# Reading a nanobody interface with CapF

The target was the C-terminal domain of CapF, a bacterial capsular polysaccharide assembly protein, and the binder was a 119-residue nanobody.

Target: MLINILKPDFTFNDERGTLVQLVHEGYSQMNVVTSKKGVFRGGHYHKVNREVFYVISGHFKFTAEKDGVVEEYDFKDGDMFEVLPYVMHSFDYLEDTTLVAMYDKGVELSDGGMDSYIS

Starting binder: EVQLQESGGGLVQAGGSLRLSCAASGRNSGSYNRGWFRQAPGKEREFVAEINSYRGRTYYADSVKGRFTISRDNAKNTVYLQMNSLKPEDTAVYYCAAINDDMSYKFYWGQGTQVTVSS

Here is the predicted structure of the unmutated complex.
Amino acid sequence: MLINILKPDFTFNDERGTLVQLVHEGYSQMNVVTSKKGVFRGGHYHKVNREVFYVISGHFKFTAEKDGVVEEYDFKDGDMFEVLPYVMHSFDYLEDTTLVAMYDKGVELSDGGMDSYIS
Amino acid sequence: EVQLQESGGGLVQAGGSLRLSCAASGRNSGSYNRGWFRQAPGKEREFVAEINSYRGRTYYADSVKGRFTISRDNAKNTVYLQMNSLKPEDTAVYYCAAINDDMSYKFYWGQGTQVTVSS
């Protein structure tokens, strides 16, 4: 597999509701991204960042590619996964989607450039 | 660092057409989505059109759908905005942009080109 399928660190339920702890250390940049049904995002890879996604709600086709190997995944509410450096990845949104994207180092490099590349 | 250079602005009568160009150069400039924004005097810069770097999907502001077309020439690393059926309200400085999906606060911008539509 070109990606790692994850679970949140833990989920806690009580009478008031639910807490989902995604991570407990190690991420320098976090984005909440909303995307409309039918849009495309990504088509790139990172050289230094490990990136973790958690789907709050929605549904999309996810494509990973490295060294000529192409894998497709179908992700929806509550799914969590990790993309390692040099894995090309893209999102085709099948429904309006809200997700969290987390980068361990952050995409802004010290030289002012971005950790984002295409083949 | 991505550098962008717009051209093709000018004065045109209502109902007329113009084609804007934006050439890109610099490290990894081909990996960015490309777009056009515009700013009329006293107003905030607003989205006009975008073309994805991967697969070439396009998106338009409602105010320009059916009249404007964004396109991309990868060999020249240049994007175009074909503007037809121009209206006085299209008068603005038009800026091209290089946009990264992973970072929303750092766009690369051109210097702008003036489009003036006379009645």
């Amino acid at each position: 597999m070109l990606i790692n399928i994850l679970k949140p660190d833990f989920t806690f339920n009580d009478e008031r509701g639910t807490l989902v702890q995604l991570v407990h250390e190690g991420y320098s940049q976090m984005n909440v991204v909303t995307s409309k049904k039918g849009v495309f995002r990504g088509g790139h890879y990172h050289k230094v960042n490990r990136e973790v996604f958690y789907v709050i709600s929605g549904h999309f086709k996810f494509t990973a590619e490295k060294d000529g190997v192409v894998e497709e995944y179908d992700f929806k509410d509550g799914d969590m996964f990790e993309v390692l450096p040099y894995v090309m990845h893209s999102f085709d949104y099948l429904e309006d989607t809200t997700l969290v994207a987390m980068y361990d180092k952050g995409v802004e490099l010290s030289d002012g450039g971005m950790d984002s590349y295409i083949s | 660092e991505v550098q962008l250079q717009e051209s093709g602005g000018g004065l045109v009568q209502a109902g007329g057409s113009l084609r804007l160009s934006c050439a890109a150069s610099g490290r990894n400039s081909g990996s960015y989505n490309r777009g056009w924004f515009r700013q009329a005097p006293g107003k905030e810069r607003e989205f006009v059109a975008e073309i994805n770097s991967y697969r070439g999907r396009t998106y338009y502001a409602d105010s320009v759908k059916g009249r404007f077309t964004i396109s991309r020439d990868n060999a020249k690393n240049t994007v175009y905005l074909q503007m037809n059926s121009l209206k006085p309200e299209d008068t603005a400085v038009y800026y091209c942009a290089a946009i990264n999906d992973d970072m929303s606060y750092k766009f690369y911008w051109g210097q702008g080109t003036q489009v003036t539509v006379s009645s």

Numbering runs sequentially along each chain. All structures and binding changes here were computational predictions, never laboratory observations.

At the start, the binder's CDR1 lay against the target's M114, Y117 and I118. CDR2 covered the target strand around F40, with both R55 and R57 forming salt bridges to the target's D92. CDR3 reached from the target's R41 and H44 across to E108.

Mutations always refer to the binder. Each variant was compared with its parent, the best design up to that point.

## 1. S53A+Y54G

In CDR2, S53 had no steady contact, while Y54 rested on the target's F40 and G43. With both mutations, predicted affinity rose, and this variant became the parent.

A53 and G54 only grazed the target, but the binder's N52 now packed against target F40 and hydrogen-bonded to the G42 backbone, while binder R55 paired with target E65. Removing the ring may have let the loop settle, though neither mutation was tested alone.

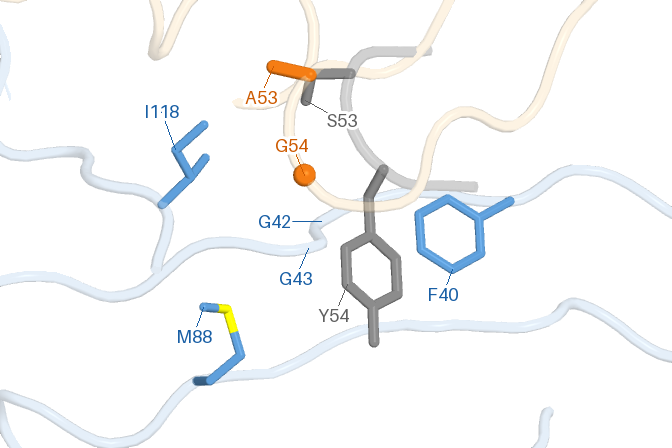
S53A+Y54G near target F40, G42, G43, M88 and I118, with old side chains gray, new ones orange and target residues blue. Here and below, any dashes link polar atoms that lie close in one sampled model; a bond that most other predictions lack is treated as absent in the text.

## 2. G30R

G30, in CDR1, only brushed the target's I118. The G30R variant showed essentially unchanged predicted binding, so the parent stayed.

Arginine made the same glancing contact. Nearby, the binder's N28 lost its hold on target S116 and Y117, while CDR3 gained contacts, perhaps in compensation.

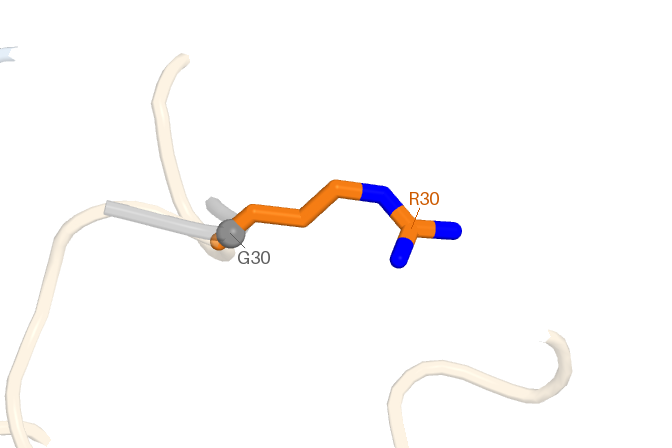
G30R, with no target residue close enough to draw.

## 3. R57E

R57, in CDR2, lay on the target's F40 and formed a salt bridge with D92. Reversing its charge sharply lowered predicted affinity.

E57 still touched F40, but the bridge vanished and the binder shifted, also separating its R55 from target E65. Placing a carboxylate near the acidic D92 probably turned attraction into repulsion.

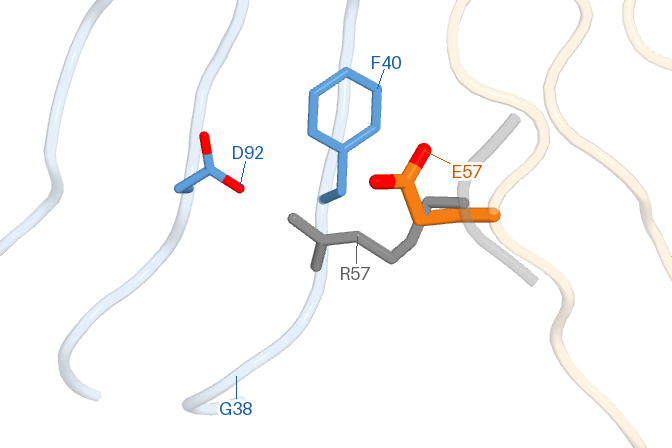
R57E with target G38, F40 and D92.

## 4. N52L+Y59F

Both CDR2 residues packed against target F40. N52 also hydrogen-bonded to the target's G42 backbone, while Y59 touched V39 and bonded to the F40 backbone. This variant was dropped, with far weaker predicted binding.

No reliable binding arrangement emerged. Neither new side chain can form conventional hydrogen bonds, a plausible handicap beside exposed backbone, but their effects could not be separated.

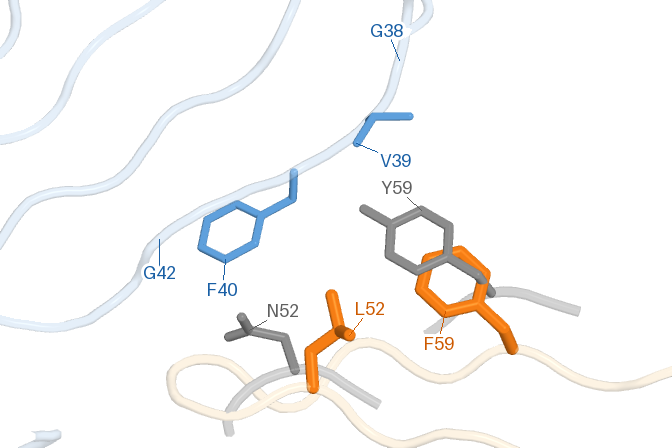
N52L+Y59F with target G38, V39, F40 and G42.

## 5. G30R+Y105F

G30 skimmed the target's I118, and Y105, in CDR3, had no steady partner. With this pair, predicted affinity held roughly steady, and the parent was retained.

R30 remained peripheral and F105 found no partner either. The tyrosine hydroxyl seemed dispensable in this parent.

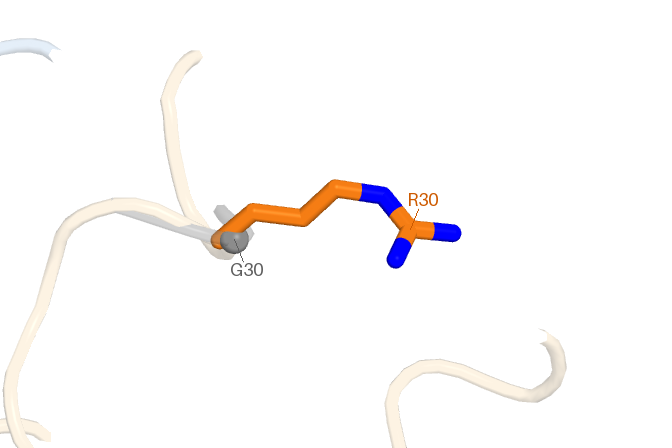
G30R, without any target residue near enough to show.

## 6. R27G+Y32T

In CDR1, R27 formed a salt bridge with target D111, and Y32 leaned on target M114. The variant showed greatly reduced predicted binding.

Both contacts disappeared and the binder moved, weakening its CDR2 and CDR3 contacts too. Threonine may have been too short to reach M114, or glycine may have loosened the loop.

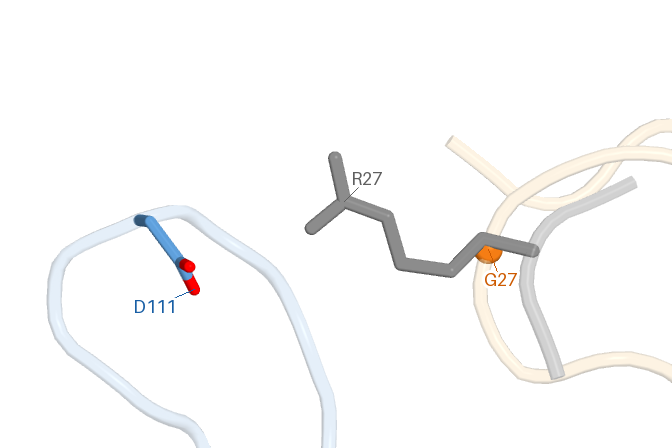
R27G with target D111.

## 7. S31L+R57Q

The binder's S31 lightly touched target S116, Y117 and I118, while R57 held target F40 and D92. Together, these mutations cut predicted affinity steeply.

L31 packed more fully against its neighbors, but the binder's N28 lost its contacts there. Q57 bonded to the target's G38 backbone, leaving D92 to binder R55. Losing the arginine was a plausible cause, given variant 3, although leucine could have contributed.

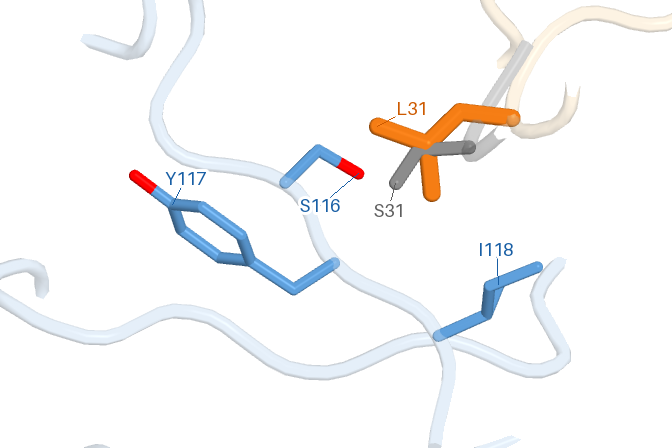
S31L with target S116, Y117 and I118.

## 8. N52Y+Y59L

N52 and Y59 both lay against target F40 and hydrogen-bonded to the target backbone. This variant was discarded because its predicted binding was much worse.

As in variant 4, no dependable pose was found. Tyrosine may have crowded the space that asparagine filled, and leucine offered no side-chain hydrogen bond.

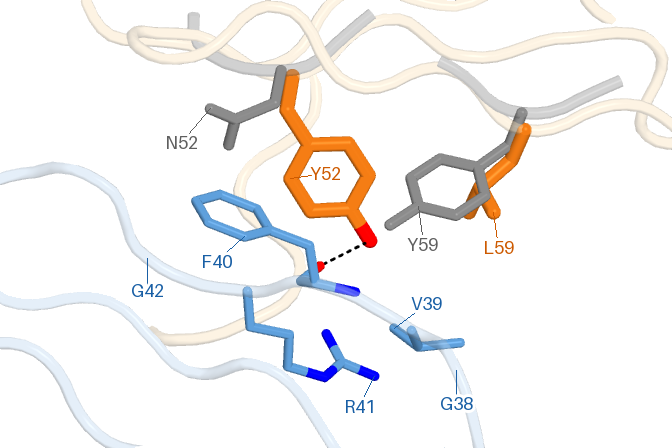
N52Y+Y59L with target G38, V39, F40, R41 and G42.

## 9. K106Y

K106, in CDR3, packed against the target's E108 and formed a salt bridge with it. With tyrosine there, predicted affinity fell.

Y106 made no lasting contact, and backbone hydrogen bonds to target Q29 and N31 passed from binder M103 to D102. A flexible, positive side chain probably suited this acidic loop better than a neutral ring.

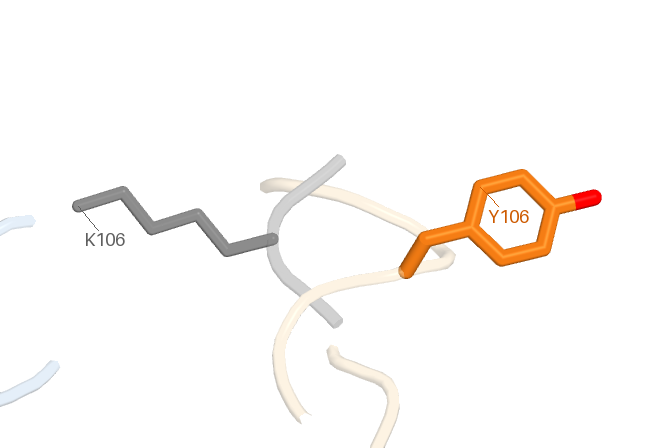
K106Y, with the old binder laid onto the new pose and no target residue close enough to draw.

## 10. Y59H

Y59 covered the target's V39 and F40 and hydrogen-bonded to the F40 backbone. The Y59H variant showed improved predicted binding and became the parent.

Histidine kept these interactions, and the binder's Y105 gained a hydrogen bond to target E108. The smaller polar ring may have fitted the strand better, but the local contacts did not explain the gain.

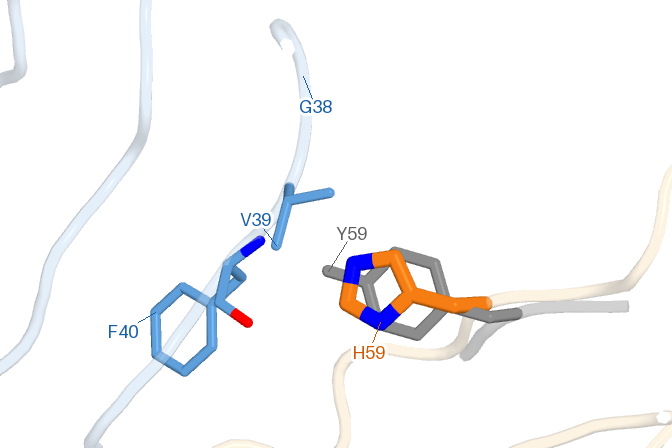
Y59H with target G38, V39 and F40.

## 11. D102Y+K106R

In CDR3, D102 touched target R41 and bonded to the G42 backbone, while K106 paired with target E108. These mutations left predicted affinity about the same and were not carried forward.

Y102 packed against target V33 and R41, and the binder's D101 took over the G42 bond. R106 exchanged the salt bridge for hydrogen bonds to the backbone of target L109, G112 and G113. Gains and losses apparently balanced.

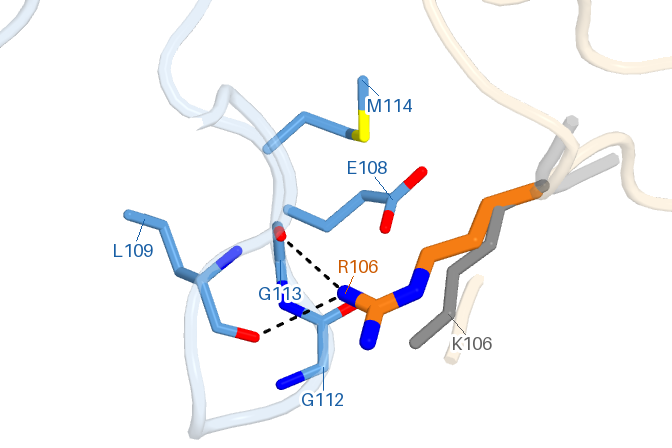
K106R with target E108, L109, G112, G113 and M114.

## 12. A53F+Y105T

A53 grazed the target's I118, and Y105 now packed against and hydrogen-bonded to target E108. The variant was set aside, with weaker predicted binding.

F53 added bulk without improving contact, and T105 no longer reached E108. That lost interaction was a reasonable suspect, though phenylalanine might also have disturbed CDR2.

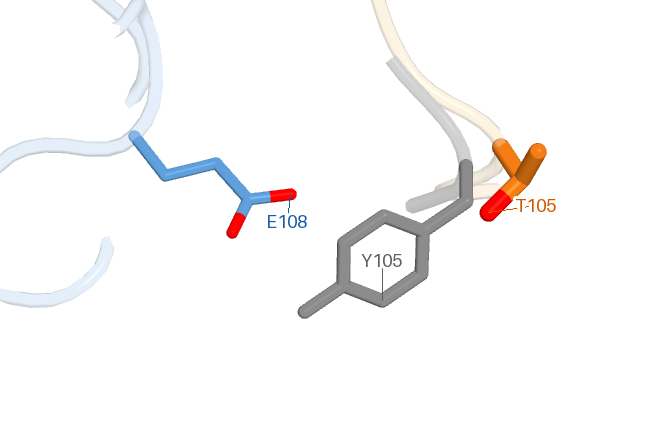
Y105T with target E108.

## 13. R27T+D101T

R27 paired with target D111. D101, in CDR3, held target R41 through a salt bridge and a backbone hydrogen bond. With threonine at both positions, predicted affinity plunged.

The binder had no convincing pose. Each mutation removed a charge pair, so either could have been responsible on this evidence.

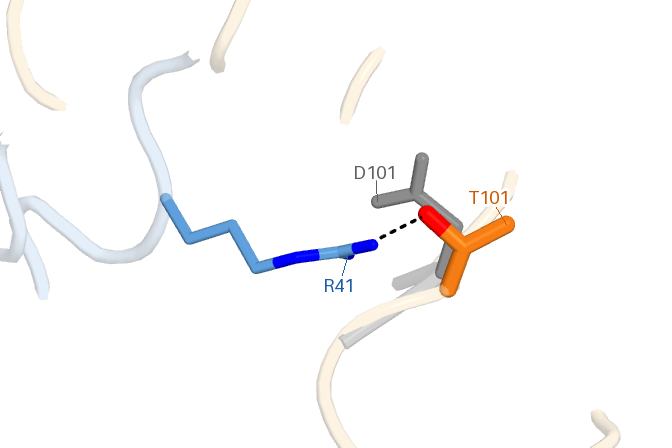
D101T with target R41.

## 14. R27T+G30R

R27 bridged to the target's D111, while G30 barely reached I118. This variant showed stronger predicted binding and became the parent.

T27 had no steady contact and R30 still only brushed I118, so contacts did not explain the improvement. G30R had been neutral on an earlier parent, but R27T was never tested alone. The D111 bridge evidently was expendable, which cast suspicion on D101T in variant 13 and Y32T in variant 6.

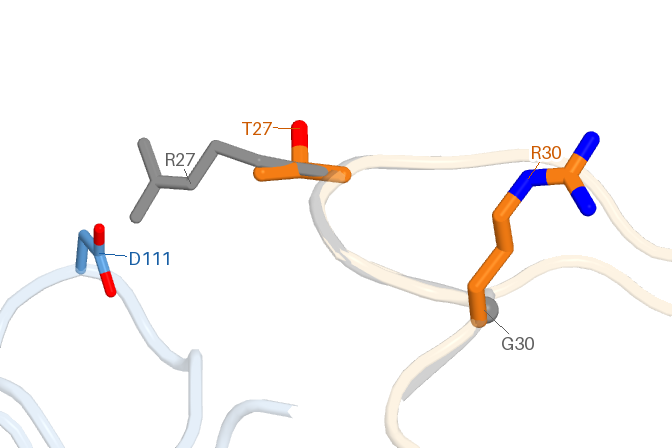
R27T+G30R with target D111.

## 15. R57L+K106H

R57 still held target F40 and D92, whereas K106 now only skimmed target E108, G112 and M114. The pair lowered predicted affinity drastically.

No trustworthy pose remained. Leucine cannot pair with D92, and every variant lacking R57 had fared badly, although the histidine may have shared the blame.

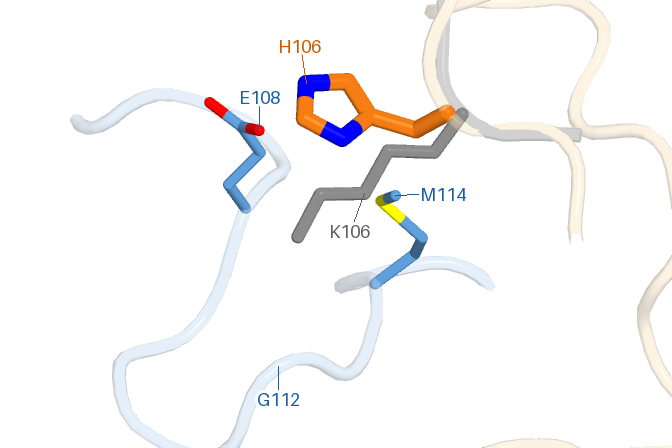
K106H with target E108, G112 and M114.

## 16. H59Y

H59 lay on target V39 and F40 and bonded to the F40 backbone. This reversion was rejected, with far poorer predicted binding.

Tyrosine made the same local contacts, but CDR3 rearranged: binder M103 lost target N31 and H44, and binder D102 came near the like-charged target E51. The result reinforced variant 10 and suggested that position 59 influenced how the whole binder sat.

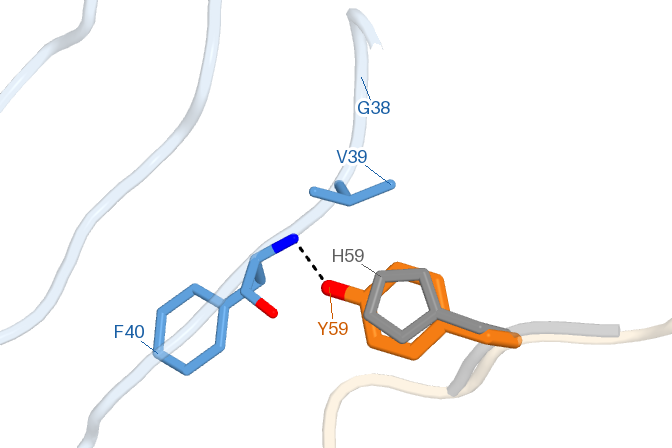
H59Y with target G38, V39 and F40.

## 17. G54N+S104I

G54 lightly touched target G43 and I118. S104, in CDR3, hydrogen-bonded to target E108 and rested on M114. With both mutations, predicted affinity fell a long way.

N54 gained packing and a bond to the target's G43 backbone, while I104 lost both partners. Losing the serine hydroxyl may have outweighed those gains, or position 54 may have needed glycine's flexibility.

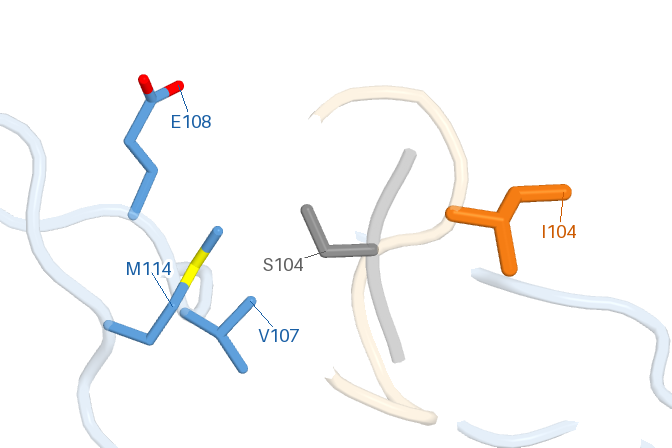
S104I with target V107, E108 and M114.

## What the target wants from a binder

The best design was variant 14, carrying R27T+G30R+S53A+Y54G+Y59H. Its predicted binding was far better than the starting design's, and its interface was modelled with confidence.

Final binder: EVQLQESGGGLVQAGGSLRLSCAASGTNSRSYNRGWFRQAPGKEREFVAEINAGRGRTHYADSVKGRFTISRDNAKNTVYLQMNSLKPEDTAVYYCAAINDDMSYKFYWGQGTQVTVSS

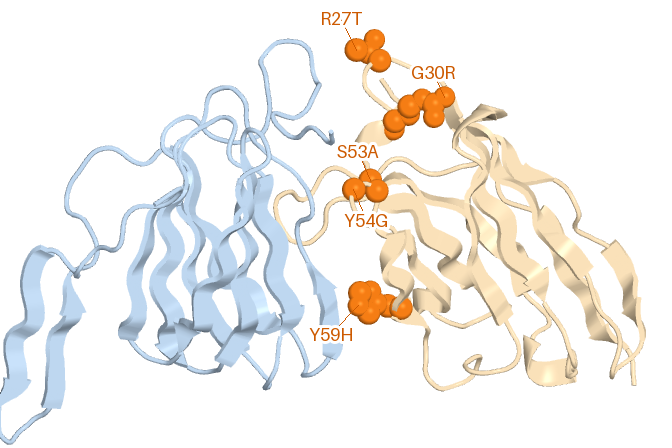
The final complex, with the target pale blue, the binder pale orange and side chains that differ from the start as orange spheres.

The predictions favored a CDR2 that covered target F40 while satisfying nearby polar groups. The clearest preferences, from single mutations, were arginine at binder position 57, facing target D92, and histidine over tyrosine at 59. Paired mutations also supported a small hydrogen-bonding residue at 52 and little bulk at 53 and 54. Binder R55 supplied a further salt bridge, to target E65.

In CDR3, the predictions favored an acidic residue at 101 for target R41, serine at 104 and an aromatic ring at 105 beside target E108, and lysine or arginine at 106. Binder M103, never mutated, lay against target H44, Y103 and V107. In CDR1, Y32 covered target M114, while positions 27 and 30 accepted change.

The predictions argued against removing the charge at 57 or 101, or putting larger hydrophobic side chains at 52 or 104, though much of that evidence came from paired mutations. Extra contacts did not reliably raise predicted affinity, especially when established polar interactions were lost in exchange.